# Side-chain recognition between an antibody Fv and an ABM domain protein

The target is an ABM domain-containing protein from Chloroflexota.

Target sequence: MYLIRRTYKTKPYEAVNVAKLVKEQADMYTSIGHRSECRVYYNNGTNPGDLNRVYLEWTAEVFDNPSRDGNEIPKEIMELGAKYRPLLDTENGASNWIEFWTILD

Starting Fv, with VH and VL each numbered sequentially: VH: QLQLQESGPGLVKPSETLTLTCTVSGGSVSSSGYAWVWIRQPPGKGLEWIGHISSFEITNYNPSLKSRVTVSVDTSKNQFSLKLNSVAATDTALYYCARMHYTSKGTGIDIWGQGTLVTVSS VL: QSALTQPASVSGSPGQSITISCTGTSSDIGAYNAVSWYQQHPGKAPELMIYKVSNRPSGVSDRFSGSKSGNTASLTISGLQAEDEADYYCSSYDTNGYVVFGGGTKLTVL

The predicted pose of the binder on its target:
Amino acid sequence: MYLIRRTYKTKPYEAVNVAKLVKEQADMYTSIGHRSECRVYYNNGTNPGDLNRVYLEWTAEVFDNPSRDGNEIPKEIMELGAKYRPLLDTENGASNWIEFWTILD
Amino acid sequence: QLQLQESGPGLVKPSETLTLTCTVSGGSVSSSGYAWVWIRQPPGKGLEWIGHISSFEITNYNPSLKSRVTVSVDTSKNQFSLKLNSVAATDTALYYCARMHYTSKGTGIDIWGQGTLVTVSS
Amino acid sequence: QSALTQPASVSGSPGQSITISCTGTSSDIGAYNAVSWYQQHPGKAPELMIYKVSNRPSGVSDRFSGSKSGNTASLTISGLQAEDEADYYCSSYDTNGYVVFGGGTKLTVL
């Protein structure tokens, strides 16, 4: 069993707006059968650690990333991405990335 | 209990604009995980998707109607609307407003209005 | 753009099982698990019977079941009853985000 996490690095004060858009997009992916139920959250405070982060997580038994660029995805999913993409921080490296974590029993 | 009620003219002249409104009660047109849909059914014929509007005002339209159709939402009145320009006799149909869910449990049109008949005639 | 293909009519006797087919393409039924089925009695609005290929909404009899294989979805009604006489429509989401309906199937209970 894997925990799959996509992290979005947002512009200041945009984490909540990105989180809402990402949540809607993730629910659409789940509704058409591409992905299990997701969690979306953002950090309202940290000490130390990274601010301006949105996290999208789900579990899977195999590596499967239905949100890969170039895959056949509905217009609404693409348009939600287009709405939050300008709100991401692109100044220093990647604005988002994906990680595959092994869940220990 | 969420309910949908269509309102608008029953008779429209050719080349004019048809405007229909759907009032949402027992729920909010702004709720996430839903799209608000217009579907029509010509007399004795099948169902035709016209278009829908989802959260964040993202729209999608039947390509055969796209040049003439607009779907919009009015959150202050808890309503969504259909505007169909330049109507012709072939636009005569029973018009439904409906709710489509796309939650983590699936996609489906789970709540329908009663339908309103629109006749295009001079 | 293309409608889903359904038989124009099917018939069965009370107590029998019947199956209604719905054939699309790799860009709709074959692309996603988003098939839904609607029952429409004369003079009434359609009612959702099946969504996500095989899920029943609350209140829908377990006599109704759905499946798909490749580009073809199926609705099966077991223990056929007179009240099942209606028009049945399949629907799917496609890769353009369009909602596509089948042409409808008239079920007659003999």
């Amino acid at each position: 069993m894997y925990l799959i996490r996509r992290t979005y690095k947002t512009k200041p004060y945009e984490a909540v707006n990105v989180a809402k858009l990402v949540k809607e997009q993730a629910d659409m992916y789940t509704s058409i059968g591409h992905r299990s139920e997701c969690r979306v959250y953002y950090n309202n405070g940290t000490n130390p650690g990274d601010l301006n982060r949105v996290y999208l997580e789900w579990t899977a038994e195999v590596f499967d990333n239905p949100s890969r660029d170039g895959n056949e995805i509905p217009k609404e999913i693409m348009e939600l991405g287009a709405k939050y993409r300008p709100l991401l921080d692109t100044e220093n490296g990647a604005s988002n990335w994906i990680e595959f974590w092994t869940i220990l029993d | 209990q969420l309910q949908l009620q269509e309102s608008g003219p029953g008779l429209v002249k050719p080349s004019e604009t048809l405007t229909l409104t759907c009032t949402v009660s027992g729920g909010s047109v702004s709720s996430s995980g839903y799209a608000w849909v217009w579907i029509r059914q010509p007399p004795g014929k099948g169902l035709e998707w016209i278009g829908h509007i989802s959260s964040f005002e993202i729209t999608n339209y039947n390509p055969s109607l796209k040049s003439r159709v607009t779907v919009s939402v009015d959150t202050s009145k808890n309503q969504f609307s259909l505007k169909l320009n330049s109507v012709a006799a072939t636009d005569t149909a029973l018009y439904y407003c409906a709710r489509m869910h796309y939650t983590s449990k699936g996609t489906g049109i789970d709540i329908w209005g009663q339908g309103t008949l629109v006749t295009v005639s001079s | 753009q293309s409608a889903l293909t359904q038989p124009a009519s099917v018939s069965g006797s009370p107590g029998q099982s019947i199956t209604i087919s719905c054939t699309g393409t790799s860009s709709d039924i074959g692309a996603y698990n988003a098939v839904s089925w609607y029952q429409q009695h004369p003079g009434k609005a359609p009612e959702l019977m099946i969504y996500k290929v095989s899920n029943r909404p609350s209140g829908v009899s377990d006599r109704f079941s759905g499946s798909k294989s490749g580009n073809t979805a199926s609705l099966t009604i077991s223990g056929l009853q007179a009240e099942d006489e209606a028009d049945y429509y399949c629907s799917s989401y496609d890769t353009n985000g369009y909602v596509v309906f089948g042409g409808g199937t008239k079920l007659t209970v003999l």

However plausible, the structures and binding effects described here are computed predictions, not measurements.

Trial 1. VL A34L, in CDR-L1, is predicted to be damaging. The alanine rests against target I32, whereas the leucine variant cannot be placed reliably on the target. A larger side chain may not fit here, and the starting design remains the parent sequence.

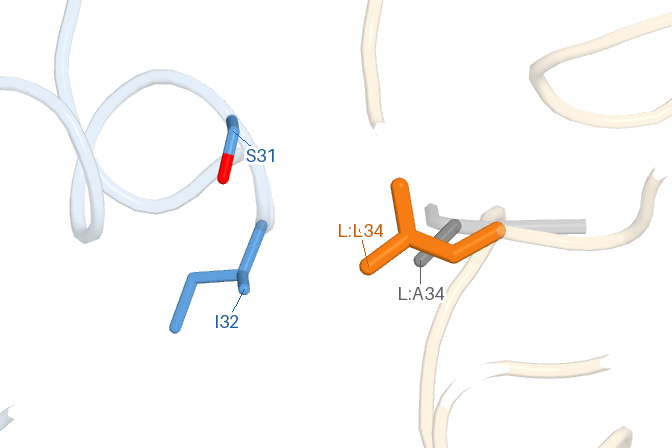
VL A34L beside target S31 and I32, with the old side chain in gray, the new one in orange and target residues in blue. In every panel, a dashed line is a polar contact in that particular model; a bond that most other predictions lack is treated as absent in the text.

Trial 2. VH S54R, in CDR-H2, is expected to enhance affinity. Serine hardly reaches target M28 and E76, but arginine lies against both and forms a salt bridge with E76. Its length and charge apparently outweigh two losses, the contact of VH F56 with target L80 and the backbone hydrogen bond from VH T59 to target K75. The change is carried forward.

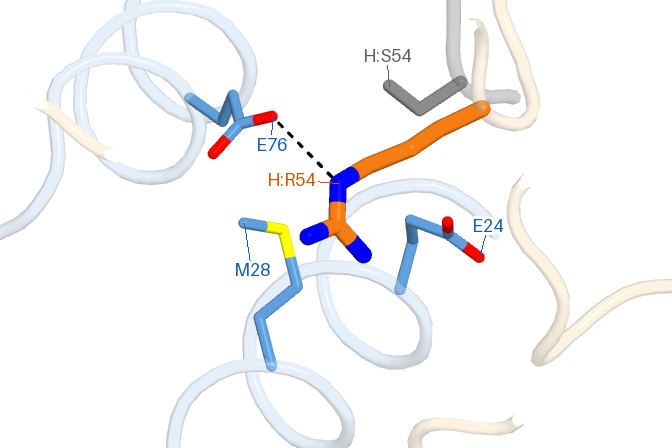
VH S54R with target E24, M28 and E76.

Trial 3. VH F56T and VL G97A together make the Fv far less likely to bind, by the model. In the parent sequence, the phenylalanine covers target K20, L21, E24 and K83, while the glycine grazes target P74 and E76. The variant has no dependable binding geometry. Loss of the ring is a plausible cause, but the trial does not separate the changes, and neither is kept.

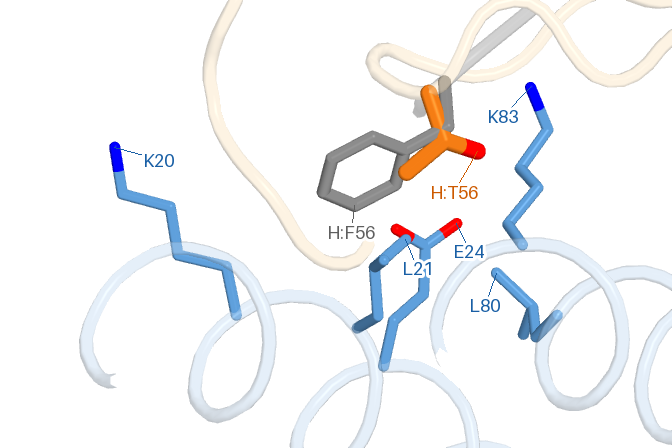
VH F56T with target K20, L21, E24, L80 and K83.

Trial 4. VH S55P combined with VL K52T is predicted to stabilize the complex. Proline settles against target E24, which serine only brushed, and the VH G33 backbone gains a hydrogen bond to the same glutamate. In CDR-L2, the lysine's marginal contact with target S31 and T30 gives way to a threonine with no consistent partner, and VL A34 loses contact with target I32. A closer fit around target E24 may explain the gain, although neither change is tested alone. Both enter the parent sequence.

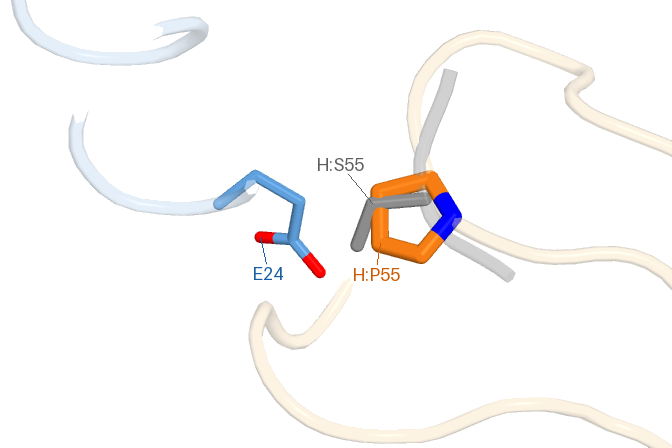
VH S55P beside target E24.

Trial 5. With VH I58R, predicted affinity falls. Isoleucine lies along target E76, E79, L80 and K83. Arginine keeps the L80 contact and forms salt bridges with target E24 and E76, but the Fv shifts position. VH H52 loses its hydrogen bond to target E76, VH R54 its packing against that residue, and VH G33 its bond to target E24. The new ion pairs seem not to repay this disruption, so isoleucine stays.

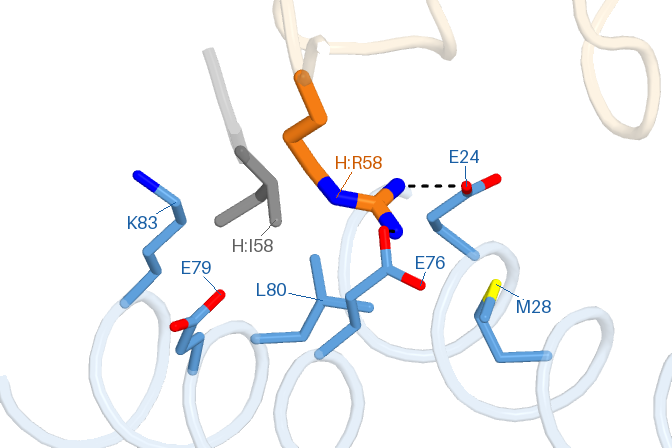
VH I58R among target E24, M28, E76, E79, L80 and K83.

Trial 6. VH F56L is predicted to be severely damaging. Phenylalanine spans target K20, L21, E24 and K83, and with leucine no convincing complex emerges. Hydrophobicity alone appears insufficient to replace the ring, whose flat face may better suit the aliphatic stems of the charged target residues. The parent sequence is unchanged.

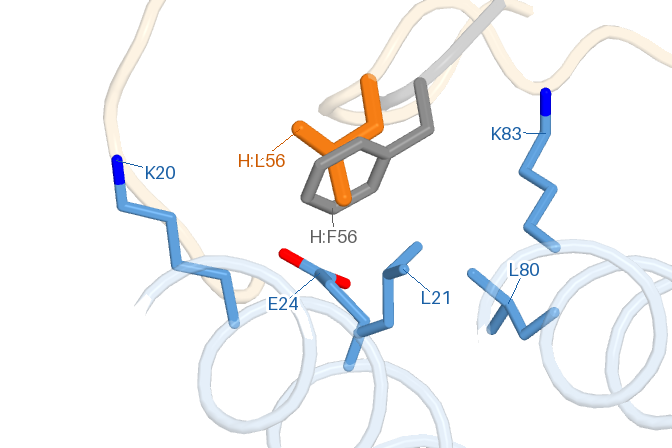
VH F56L with target K20, L21, E24, L80 and K83.

Trial 7. VH G106D, in CDR-H3, is expected to reduce affinity sharply. Glycine makes only glancing contact with target S31, yet the aspartate variant finds no reliable placement. So slight a contact does not explain the loss, which may reflect a need for glycine's small size or backbone freedom. Glycine is retained.

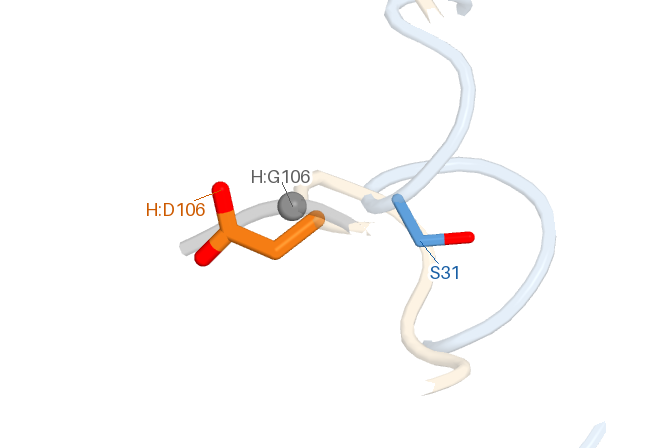
VH G106D near target S31, with the variant superimposed on the pose of the parent sequence.

Trial 8. VL G97F, in CDR-L3, is predicted to be highly advantageous. Where glycine scarcely met target E76, phenylalanine nestles among target M28, Y29, I32, P74, E76 and I77. The ring probably fills a largely hydrophobic recess between two helical segments, shielding it from water. VH N60 also gains packing and a hydrogen bond with target E76, and VL A34 regains target I32. In exchange, VL Y32 gives up contact with target P74 and a hydrogen bond to the backbone of target E72. This variant becomes the parent sequence.

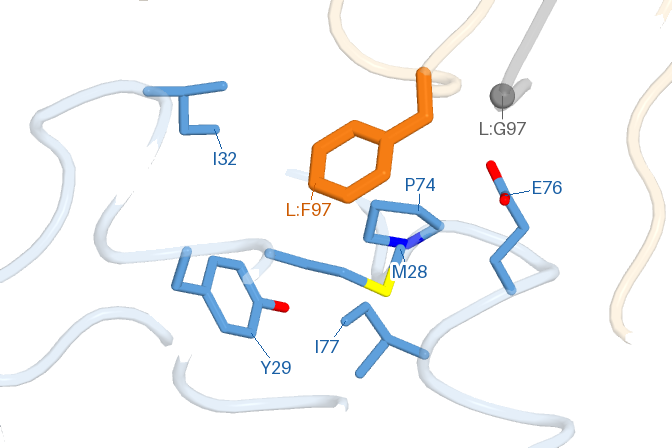
VL G97F among target M28, Y29, I32, P74, E76 and I77.

Trial 9. VH R54H is predicted to destabilize the complex. Histidine still touches target M28 and E76, but a hydrogen bond replaces the salt bridge to E76. VH S32 and G33 gain hydrogen bonds to target E24, while VH F56 loses a contact with target L80 that the parent sequence had recovered. A mostly neutral imidazole is probably a poorer partner for the carboxylate, and arginine is kept.

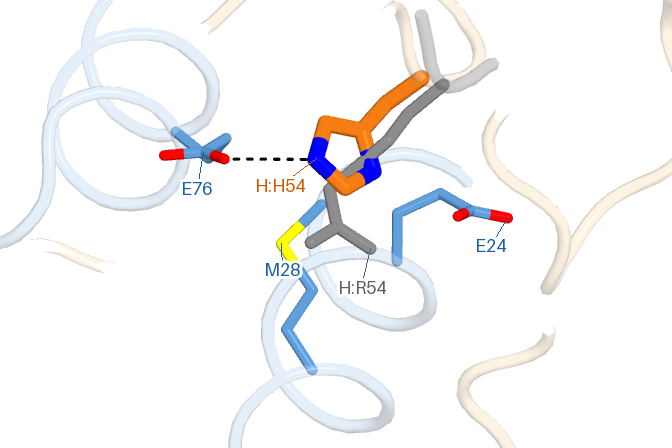
VH R54H with target E24, M28 and E76.

Trial 10. VL N96L is predicted to be tolerated, with no clear gain. Asparagine skims target P74, whereas leucine leans on target E72, and elsewhere VH F56 parts from target L80. These differences may offset each other or simply matter little. The change is not adopted.

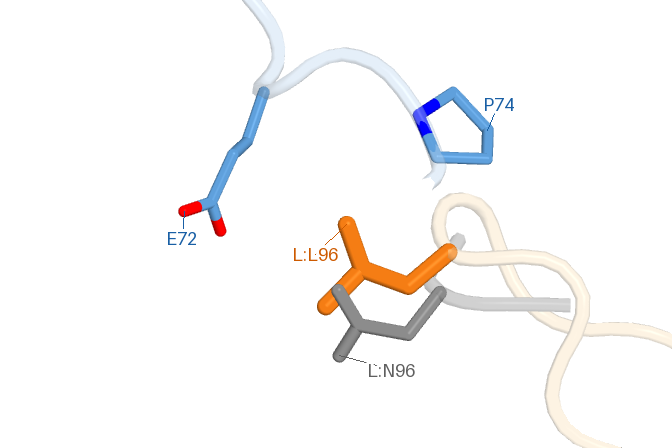
VL N96L beside target E72 and P74.

Trial 11. With VH R54N, predicted affinity falls steeply. The short, neutral amide forms no salt bridge and only just reaches target M28 and E76. Contacts also lapse between VH P55 and target E24, VH Y102 and target D27, and VL F97 and target Y29. New hydrogen bonds from VH S32 to target E24 and VH T59 to target K75 do not compensate. Set beside the milder result for histidine, this suggests that reach and charge both matter. Arginine stays.

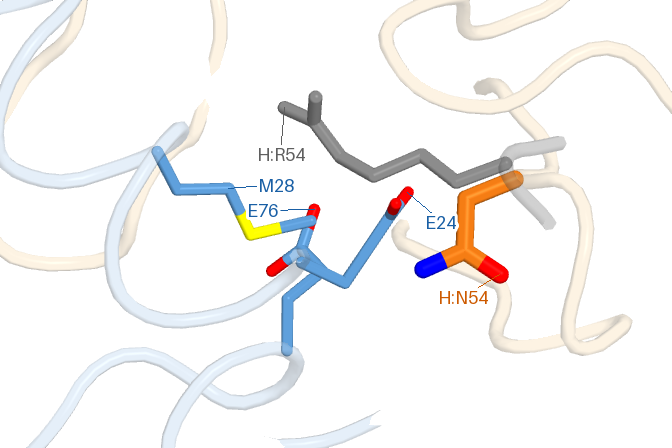
VH R54N with target E24, M28 and E76.

Trial 12. VH Y102F together with VH T103Q is expected to reduce affinity greatly. Phenylalanine preserves the ring's contacts with target E24, D27 and M28, but lacks the hydroxyl that bonds to E24. Glutamine, like threonine, only brushes target T30 and S31, and it no longer reaches D27. VL F97 also loses target Y29. The missing hydrogen bond is a reasonable suspect, but its share cannot be isolated, and both changes are dropped.

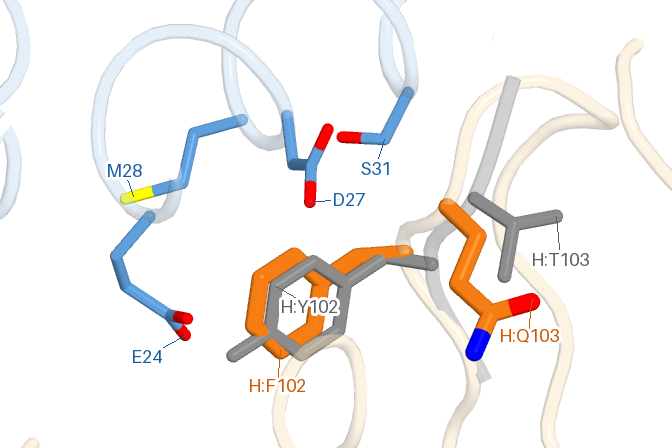
VH Y102F and VH T103Q with target E24, D27, M28 and S31.

Trial 13. VH G106M leaves the Fv much less likely to bind, by the model. The glycine lightly touches target S31, and with methionine no well-defined complex is obtained. Since an acidic and a nonpolar side chain fare alike, the constraint is more probably space or loop conformation than charge. The parent sequence stands.

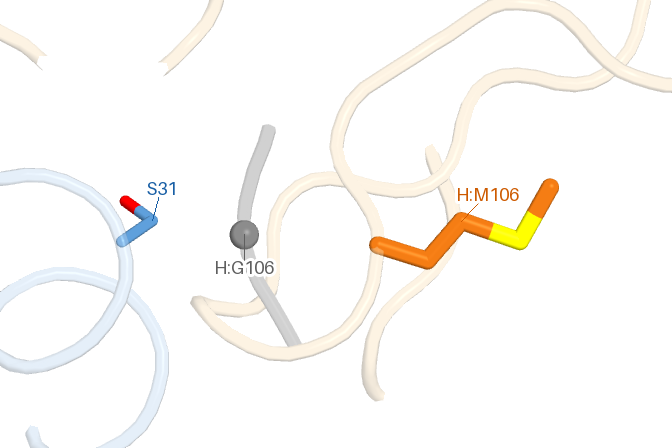
VH G106M near target S31.

Trial 14. VH T103I is predicted to be damaging. Threonine sits at the fringe of target D27, T30 and S31, and isoleucine keeps only a faint contact with D27. Farther away, VH F56 loses target L80 and VL F97 loses target Y29. The local contacts explain little, so the effect may be an indirect one on how the Fv sits. Threonine is retained.

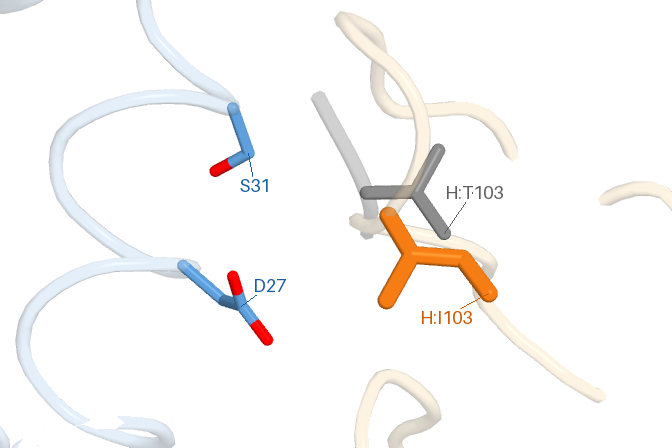
VH T103I beside target D27 and S31.

Trial 15. VH I58V leaves predicted affinity about the same. Valine maintains contact with target E76 and L80 but falls short of E79 and K83, which suggests that these outer contacts contribute little. The parent sequence keeps isoleucine.

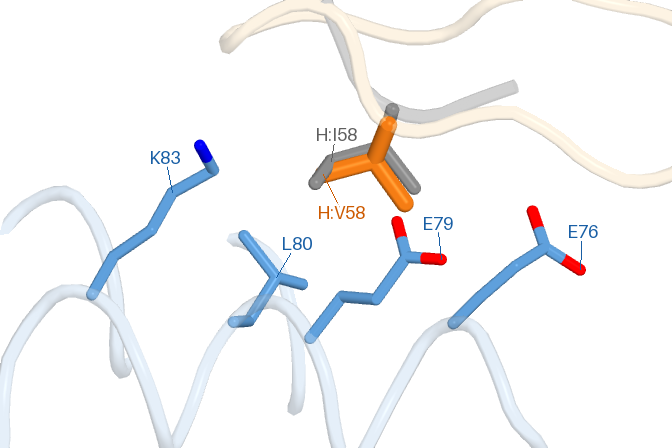
VH I58V with target E76, E79, L80 and K83.

Trial 16. VH F56S paired with VH N60L is predicted to be tolerated, with little net effect. Serine exchanges the ring's broad packing for backbone and side-chain hydrogen bonds to target E24. Leucine forfeits the asparagine's hydrogen bond to target E76 but lies against both K75 and E76. VH Y102 loses its bond to target E24, and VL F97 its contact with target I77. The ring at VH 56 thus appears replaceable in some settings, perhaps because the new contacts compensate, though neither change can be credited alone. The pair is not carried forward.

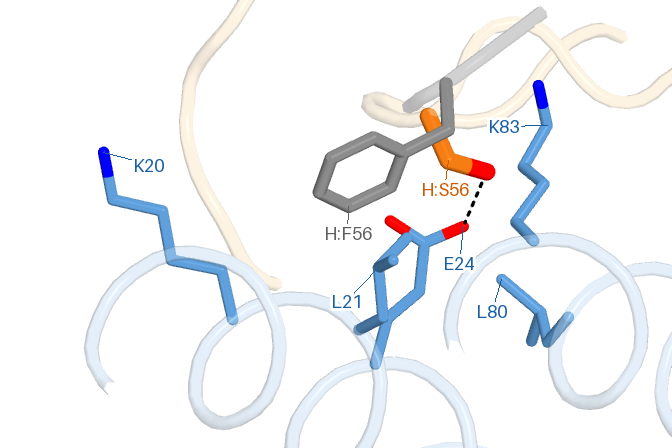
VH F56S with target K20, L21, E24, L80 and K83.

The best design overall is the variant from trial 8, which carries VH S54R, VH S55P, VL K52T and VL G97F. Its interface is modelled with confidence, and it is predicted to bind far better than the starting Fv.

Final sequence: VH: QLQLQESGPGLVKPSETLTLTCTVSGGSVSSSGYAWVWIRQPPGKGLEWIGHIRPFEITNYNPSLKSRVTVSVDTSKNQFSLKLNSVAATDTALYYCARMHYTSKGTGIDIWGQGTLVTVSS VL: QSALTQPASVSGSPGQSITISCTGTSSDIGAYNAVSWYQQHPGKAPELMIYTVSNRPSGVSDRFSGSKSGNTASLTISGLQAEDEADYYCSSYDTNFYVVFGGGTKLTVL

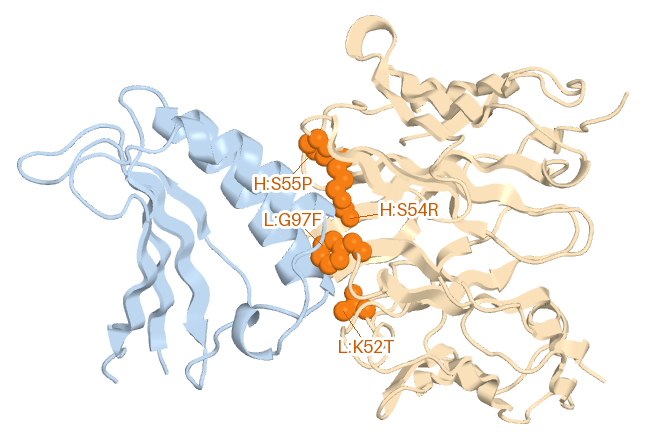
The whole final complex, with the target in pale blue, the Fv in pale orange and side chains that differ from the start as orange spheres.

Against this target, the predictions favor above all a phenylalanine at VL 97, set into the nonpolar patch of target M28, Y29, I32, P74 and I77. They also favor a long, positive side chain at VH 54 to pair with target E76, which receives further hydrogen bonds from VH H52 and N60. Around target E24, the preferred design places VH P55, F56 and Y102, although the evidence for the proline and tyrosine comes from paired changes. Either isoleucine or valine suits VH 58, next to target L80.

The predictions argue for keeping glycine at VH 106, a small residue at VL 34 and threonine over isoleucine at VH 103. They disfavor shorter, neutral residues at VH 54, and also arginine at VH 58, where added salt bridges come at the expense of existing contacts. They favor keeping the ring at VH 56 as well, since its removal is tolerated only with serine there and leucine at VH 60.